Mutations in a minibinder against a (2Fe-2S)-binding protein

The target was a (2Fe-2S)-binding protein from Pseudomonadota: MLEGASGGGVKRLIFLSDDGEIAIDADESVSVMQAAKAHGVPGIDADCGGSMVCGTCHVYVLDDLRGTLPAPSDMEREMLEYVPDPHPEARLSCQLRVSDCADGMRFEVPHAQR

The starting design was a minibinder of 93 residues: SKRDRRVIYEAMIRLLREFAAVVKRAQKYEPFSSRKEFVEHLNRELDKLFEEEKKKLNSYQRRKFERFEKAFREEMEKKYPAFYEEYLKLQRQ

Folding the sequences together gives this model.
């Protein structure tokens, strides 16, 4: 009732995948991965409910978003070094809070991790 | 090498999946008297999982994987209070 009662704002997130461009209005209270899964974004393969302990949620960030998002944690940084298609702009979607995203932020869903 | 990277990544993914299962099992099916007991249990299980994965790795791979281990343990210590709160919530059901 108290903390969850007002869902706060939403952010528009844009995902580019093999199926084209999908824009969603994501709840600021969840992770990017949770929002993407809730809206059926293809290629976000996270079956464990959005916990970072499930470890199956990768995206690559297309915009110059490294300046607007918090730096990855040491754990995320270590994992990103070894993802199948490493990229300087890669982030794990489960580690990104929608509240930390710029409105209209664009993501590329990596083909290799589906 | 590309093979080394794949082996290390797969070890990370297995570790995450196995530990998630350990946490869910502890929260749903195992009794604990305190947060300390809960955390000690999770760390013992985590020790086993890391040991099992490290046995599969050569010296280069293990050195790289151990950087992940340090970071993972630090991250889990931050999350353990929330894991225990979920345990308490499930006990009330």
């Amino acid at each position: 009732m108290l903390e969850g009662a007002s869902g706060g704002g939403v952010k528009r997130l844009i995902f580019l995948s093999d199926d084209g461009e999908i824009a969603i209005d994501a709840d600021e209270s969840v992770s990017v991965m949770q929002a993407a899964k809730a809206h059926g974004v293809p290629g976000i393969d996270a079956d464990c409910g959005g916990s970072m302990v499930c470890g199956t949620c990768h995206v690559y960030v297309l915009d110059d978003l490294r300046g607007t998002l918090p730096a990855p944690s040491d754990m995320e940084r270590e994992m990103l070094e070894y993802v199948p298609d490493p990229h300087p702009e890669a982030r794990l979607s489960c580690q990104l809070r929608v509240s930390d995203c710029a409105d209209g932020m664009r993501f590329e869903v990596p083909h290799a991790q589906r | 090498s590309k093979r080394d990277r794949r082996v290390i990544y797969e070890a990370m993914i297995r570790l995450l999946r196995e530990f998630a299962a350990v946490v869910k099992r502890a929260q749903k099916y195992e009794p604990f008297s305190s947060r300390k007991e809960f955390v000690e249990h999770l760390n013992r299980e985590l020790d086993k999982l890391f040991e099992e994965e490290k046995k599969k790795l050569n010296s280069y791979q293990r050195r790289k994987f151990e950087r992940f281990e340090k970071a993972f343990r630090e991250e889990m210590e931050k999350k353990y209070p929330a894991f225990y709160e979920e345990y308490l919530k499930l006990q009330r059901q």

The site centred on a target helix carrying the acidic Asp74 and Glu78 beside the largely nonpolar Met75, Met79 and Tyr82. Target loops added to this surface, including the stretches from Met52 to Gly55 and from Val83 to Pro86. The binder met the site with its first and third helices.

Every structure here was computed, and every effect on binding was a prediction rather than a measurement. Each step made one mutation in the baseline, meaning the best design up to that point.

Step 1. R67K changed an arginine in the binder's third helix that lay against target Glu78 and formed a salt bridge with it. With R67K installed, the design was predicted to be an equivalent binder, and the baseline stayed as it was. Lys67 only grazed Glu78, which suggested that the salt bridge was dispensable, at least while the side chain remained flexible and positive.

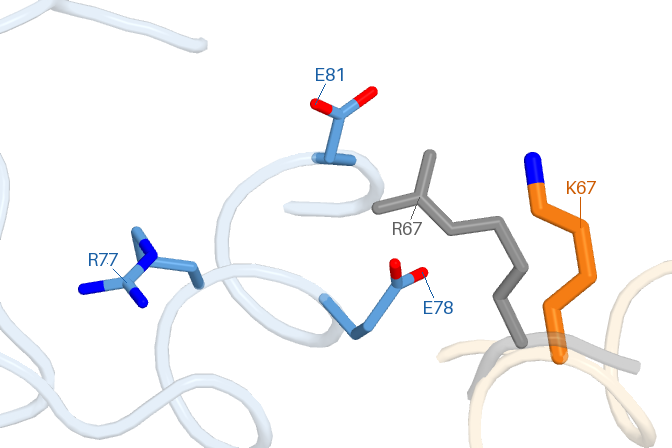
R67K near target Arg77, Glu78 and Glu81, with the old side chain in gray, the new one in orange and the target's residues in blue. Here and below, any dashes link polar atoms that lie close in one sampled model; the discussion ignores those that don't recur across predictions.

Step 2. Y9H replaced a tyrosine in the binder's first helix that rested on target Tyr82, Val83 and Pro84. In the model, Y9H rendered the binder stickier toward the target, and this variant became the baseline. His9 hydrogen-bonded to the backbone of Tyr82 and touched target Tyr82, Val83 and Arg114. Arg114 also gained a salt bridge with binder Glu10 and contact with binder Ile13, though it now lay near the like-charged binder Arg17. The smaller ring probably helped by placing a polar nitrogen beside the target backbone while leaving room for Arg114.

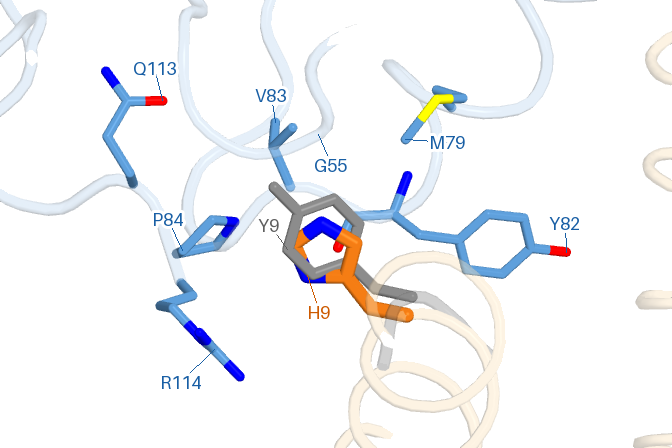
Y9H among target Gly55, Met79, Tyr82, Val83, Pro84, Gln113 and Arg114.

Step 3. I13D put an acid in place of the binder's first-helix isoleucine that touched target Arg114. Judged against the baseline, the I13D variant's predicted hold on the target was looser, so Ile13 stayed. Asp13 settled against target Thr56 instead of pairing with Arg114, which also lost its contacts with binder His9 and Glu10. An opposite charge was apparently no substitute for the isoleucine's nonpolar surface.

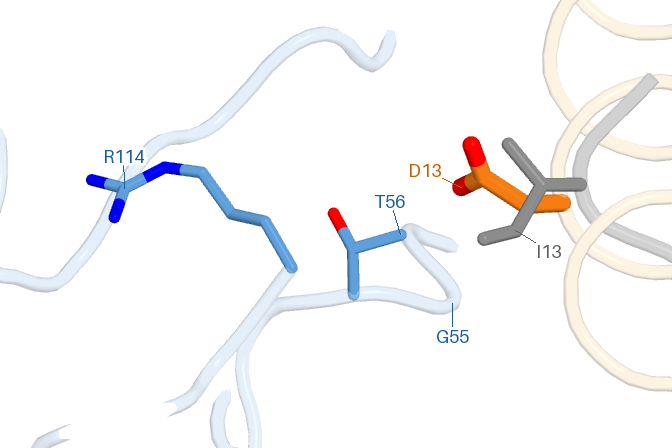
I13D beside target Gly55, Thr56 and Arg114.

Step 4. I13V shortened that same binder isoleucine, the neighbour of target Arg114, by one carbon. Now, when it came to I13V, computed binding got worse, and the mutation was dropped. Val13 scarcely reached target Gly55, and Arg114 again parted from binder His9 and Glu10. Since valine is also branched and nonpolar, reach seemed to matter here as well as chemistry.

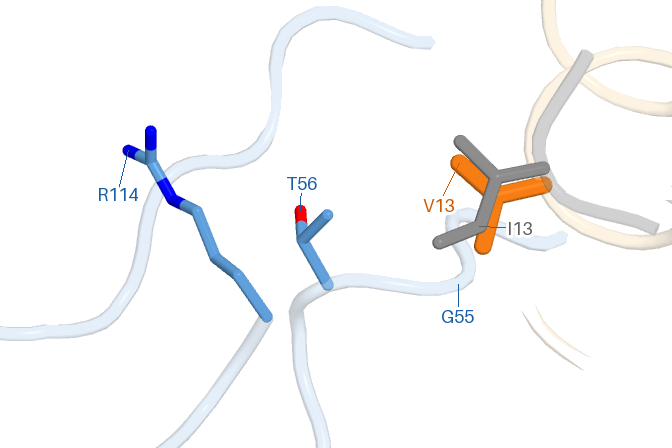
I13V beside target Gly55, Thr56 and Arg114.

Step 5. R17W replaced the binder's first-helix arginine whose positive charge sat close to that of target Arg114. In mutant R17W, predicted target binding was preserved, and the baseline kept Arg17. Trp17 leaned on target Asp47, and the like-charge pairing was gone. That repulsion may have cost little to begin with, as long charged side chains can often keep their tips apart in water.

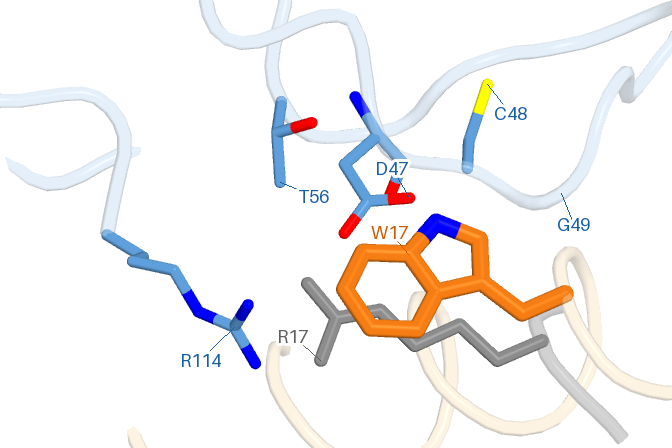
R17W with target Asp47, Cys48, Gly49, Thr56 and Arg114.

Step 6. R5I removed an arginine early in the binder's first helix that hydrogen-bonded to the backbone of target Glu81 and Val83 and lay against Tyr82 and Pro86. With R5I installed, the design was expected to bind about equally well, so it did not displace the baseline. Ile5 kept only the Tyr82 contact, while binder Ile13 picked up target Gly55. Either the hydrogen bonds added little, or nonpolar contact made up for them.

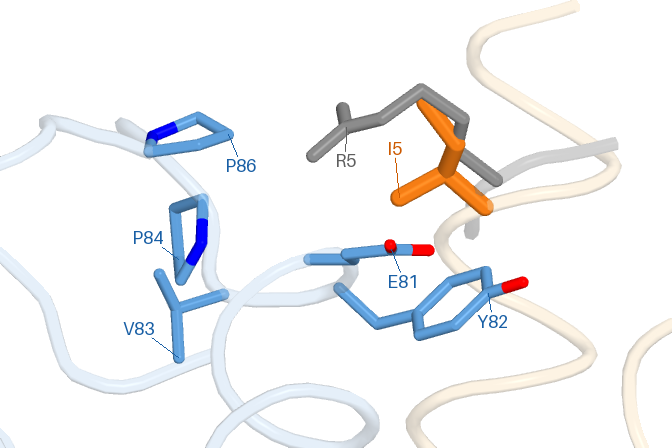
R5I with target Glu81, Tyr82, Val83, Pro84 and Pro86.

Step 7. E75K reversed the charge of a glutamate in the binder's third helix that rested on target Met75. In the model, E75K rendered the binder far less sticky, and it was discarded. Lys75 still touched Met75 and added a hydrogen bond to target Gln95. On the first helix, however, binder His9 lost its backbone hydrogen bond, and Glu10 and Ile13 lost target Arg114. The local gain seemed to come at the expense of the fit across the interface.

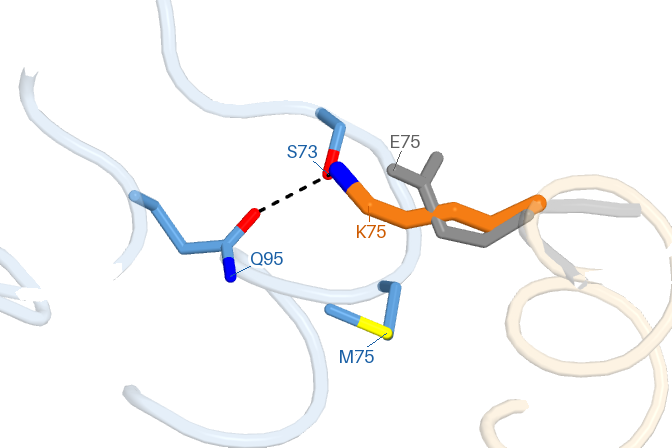
E75K near target Ser73, Met75 and Gln95.

Step 8. L16S put a small polar residue in place of a leucine in the binder's first helix that sat against target Val53 and Met79. Judged against the baseline, the L16S variant's predicted hold was firmer, and it became the new baseline, carrying Y9H/L16S. Ser16 only brushed target Met52, Val53 and Met79, while binder Met76 gained contact with target Met75. Removing bulk may have let the neighbouring side chains seat better, although the contacts alone did not explain the gain.

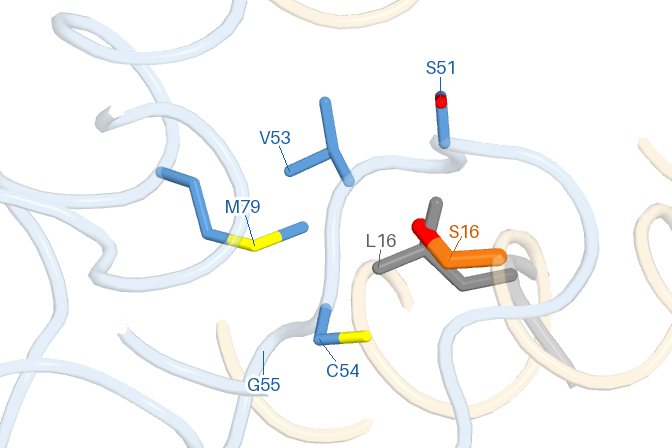
L16S among target Ser51, Val53, Cys54, Gly55 and Met79.

Step 9. F19Y added a hydroxyl to a phenylalanine in the binder's first helix that touched target Met52. When it came to F19Y, computed binding stayed about where it was, and Phe19 was retained. Tyr19 still met Met52, although binder Phe72 lost that residue and binder Met76 lost target Met75. Either aromatic ring appeared to suit the methionine.

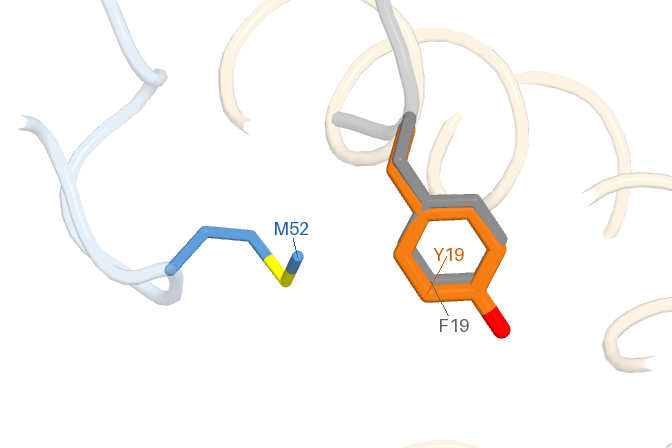
F19Y next to target Met52.

Step 10. I13Q returned to binder Ile13, which in this baseline touched target Gly55, Thr56 and Arg114. In mutant I13Q, predicted target binding was greatly diminished, so the isoleucine remained. Gln13 made only glancing contact with Gly55 and Thr56, and Arg114 lost its ties to binder His9 and Glu10. Glutamine had the length, but its flexible, polar side chain probably gave this patch too little to rest on.

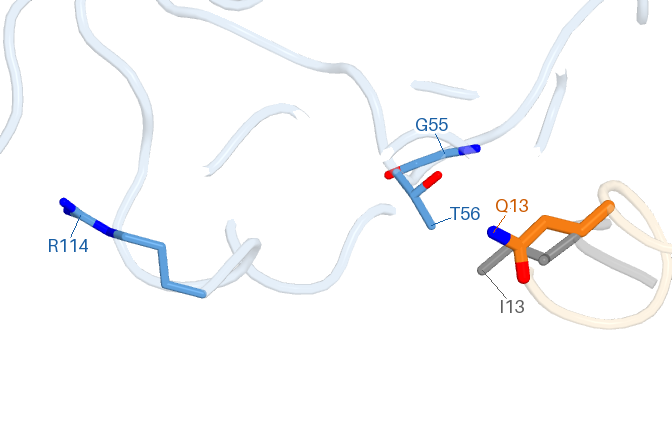
I13Q beside target Gly55, Thr56 and Arg114.

Step 11. F72W enlarged a ring in the binder's third helix that lay against target Met52 and Met75. With F72W installed, the design was predicted to be an inferior binder and was set aside. Trp72 kept Met75 but exchanged its packing against Met52 for a hydrogen bond to that residue's backbone. New contacts from binder Ser16 to target Cys54 and from binder Val23 to Met52 did not compensate. The smaller phenyl ring likely fitted the methionines better.

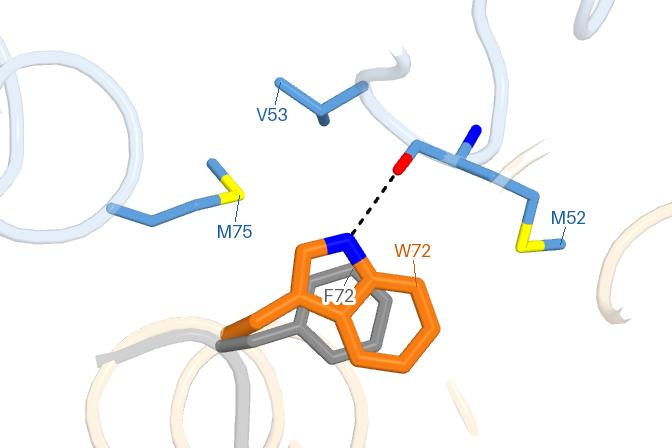
F72W with target Met52, Val53 and Met75.

Step 12. M76I introduced a branched side chain where a methionine in the binder's third helix touched target Met52 and Met75. In the model, M76I left the binder no more or less sticky, and the baseline was unchanged. Ile76 had no lasting contact with the target, and binder Phe72 lost Met52. The contacts made by Met76 therefore seemed to contribute little.

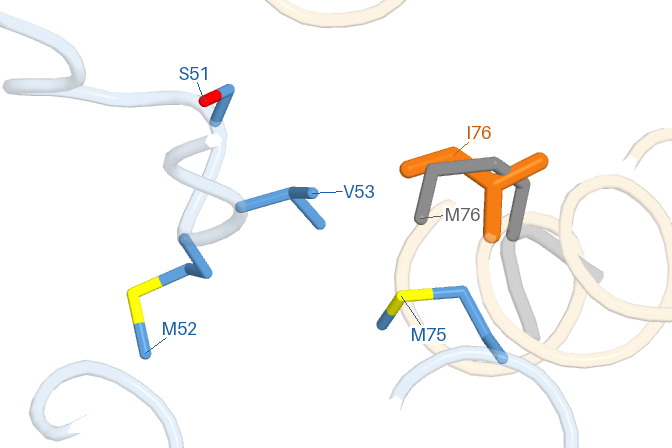
M76I with target Ser51, Met52, Val53 and Met75.

Step 13. H9I replaced the binder histidine that hydrogen-bonded to the backbone of target Tyr82 and touched Tyr82, Val83 and Arg114. Judged against the baseline, the H9I variant's modelled hold was far looser, so His9 stayed. Ile9 lay against target Met79 and Tyr82, but its side chain could offer no hydrogen bond. Taken with the original tyrosine, this suggested that the position favored a compact ring with a well-placed polar group.

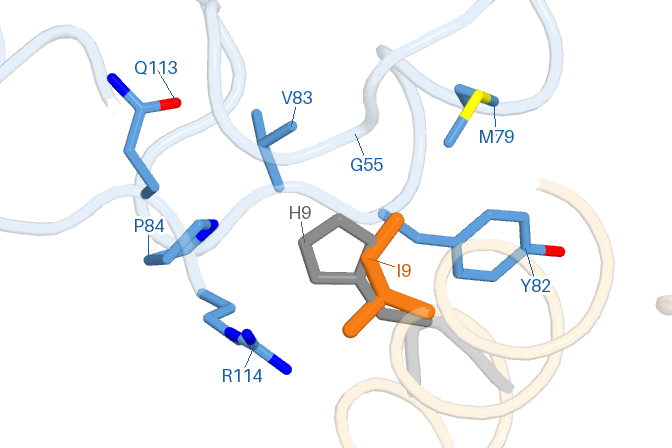
H9I among target Gly55, Met79, Tyr82, Val83, Pro84, Gln113 and Arg114.

Step 14. R67Y put an aromatic ring in place of binder Arg67, the salt-bridge partner of target Glu78. Now, when it came to R67Y, predicted binding got much worse, and the arginine was kept. Tyr67 rested on target Met75 and Glu78, while binder Ala71 lost target Asp74 and binder Phe72 lost target Met52. Because lysine had been tolerated without the salt bridge, the likelier causes were the rigid ring or the missing positive charge beside an acidic surface.

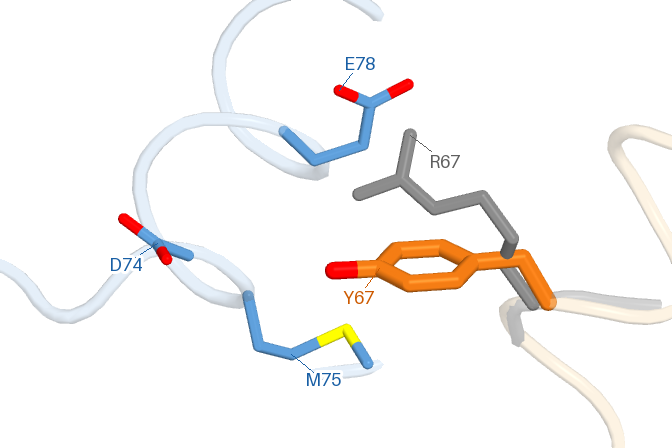
R67Y near target Asp74, Met75 and Glu78, with the previous binder laid onto the new pose.

Step 15. M12V shortened a methionine in the binder's first helix that reached target Met79 and Tyr82. In mutant M12V, computed target binding was sharply diminished, and the mutation was not carried forward. Val12 touched only Met79, and binder Phe72 and Met76 lost target Met52 and Met75, respectively. A long, flexible nonpolar side chain was probably needed to span this part of the target helix.

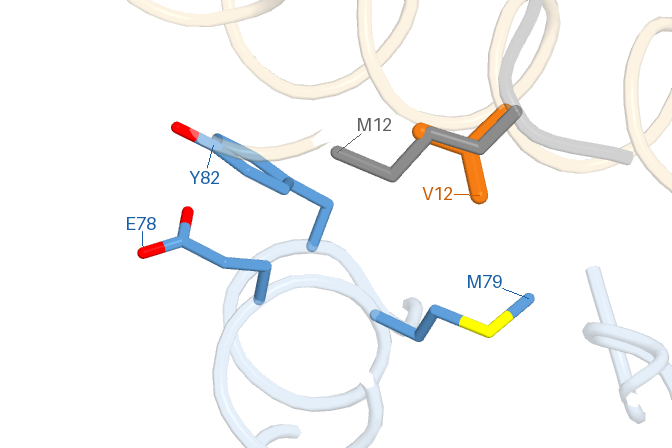
M12V with target Glu78, Met79 and Tyr82.

Step 16. A71H placed a ring where an alanine in the binder's third helix sat against target Asp74 and Met75. With A71H installed, the design was predicted to be a far inferior binder, so Ala71 remained. The binder shifted on the target, with His71 hydrogen-bonding to the backbone of target Ser51 and touching Met52, Val53 and Met75. Binder Met12 left target Met79 and Tyr82 for Val53. The original pose apparently had no room for so large a side chain.

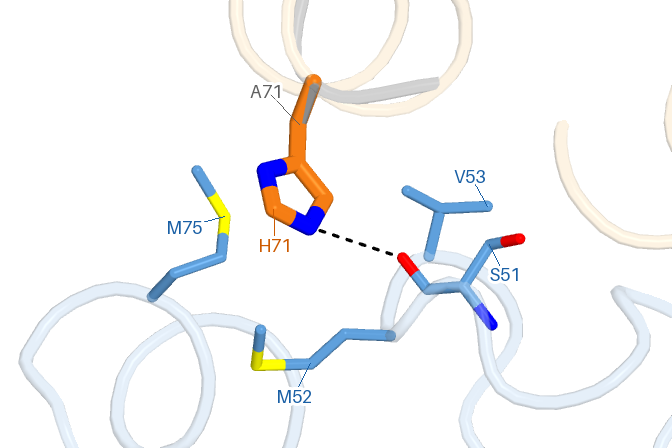
A71H near target Ser51, Met52, Val53 and Met75, with the previous binder laid onto the new pose.

Step 17. I13H put a polar ring in place of binder Ile13, which lay against target Gly55, Thr56 and Arg114. In the model, I13H rendered the binder much less sticky, and it was rejected. His13 touched Gly55 and Thr56 and hydrogen-bonded to the Gly55 backbone, but it no longer rested on Arg114. Every replacement tried here gave up that contact, suggesting that isoleucine's fit against the arginine mattered more than an added hydrogen bond.

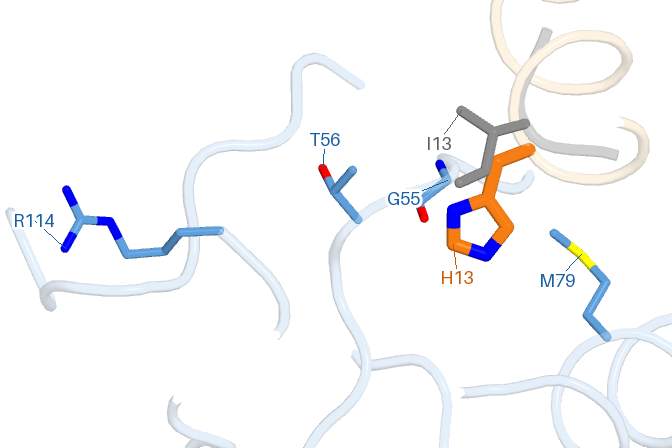
I13H beside target Gly55, Thr56, Met79 and Arg114.

The best design overall was Y9H/L16S, which was predicted to bind far better than the start: SKRDRRVIHEAMIRLSREFAAVVKRAQKYEPFSSRKEFVEHLNRELDKLFEEEKKKLNSYQRRKFERFEKAFREEMEKKYPAFYEEYLKLQRQ

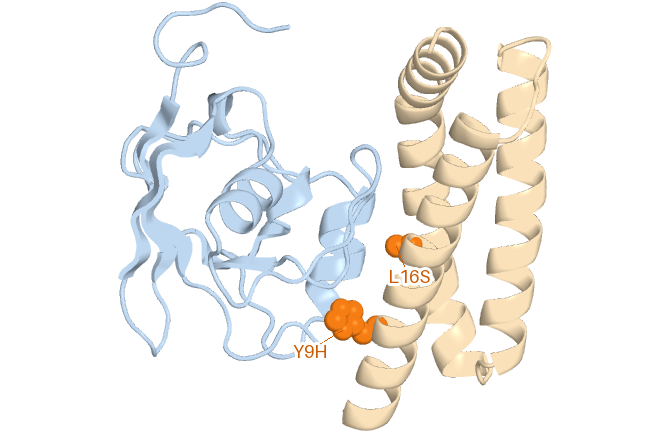
The whole final complex, with the target in pale blue, the binder in pale orange and the side chains changed by Y9H/L16S as orange spheres.

So what did this target want from a binder? On the binder's first helix, the predictions favored a histidine at position 9 to hydrogen-bond to the backbone of target Tyr82, and a long nonpolar methionine at 12 to span target Met79 and Tyr82. They favored isoleucine at 13 against target Arg114, which also paired with binder Glu10, and the small serine over leucine at 16. On the third helix, they favored a flexible positive residue at 67 near target Glu78, a small alanine at 71, phenylalanine at 72 against the target's methionines, and glutamate over lysine at 75.

Binder positions 5, 17, 19 and 76 each tolerated the one alternative tried. The predictions argued against shorter or polar residues at 13, the branched isoleucine at 9 and valine at 12, charge reversal at 75, and added ring bulk at 67, 71 or 72. Several variants gained a hydrogen bond and still lost predicted binding, so the models favored new polar contacts only where the surrounding fit was preserved.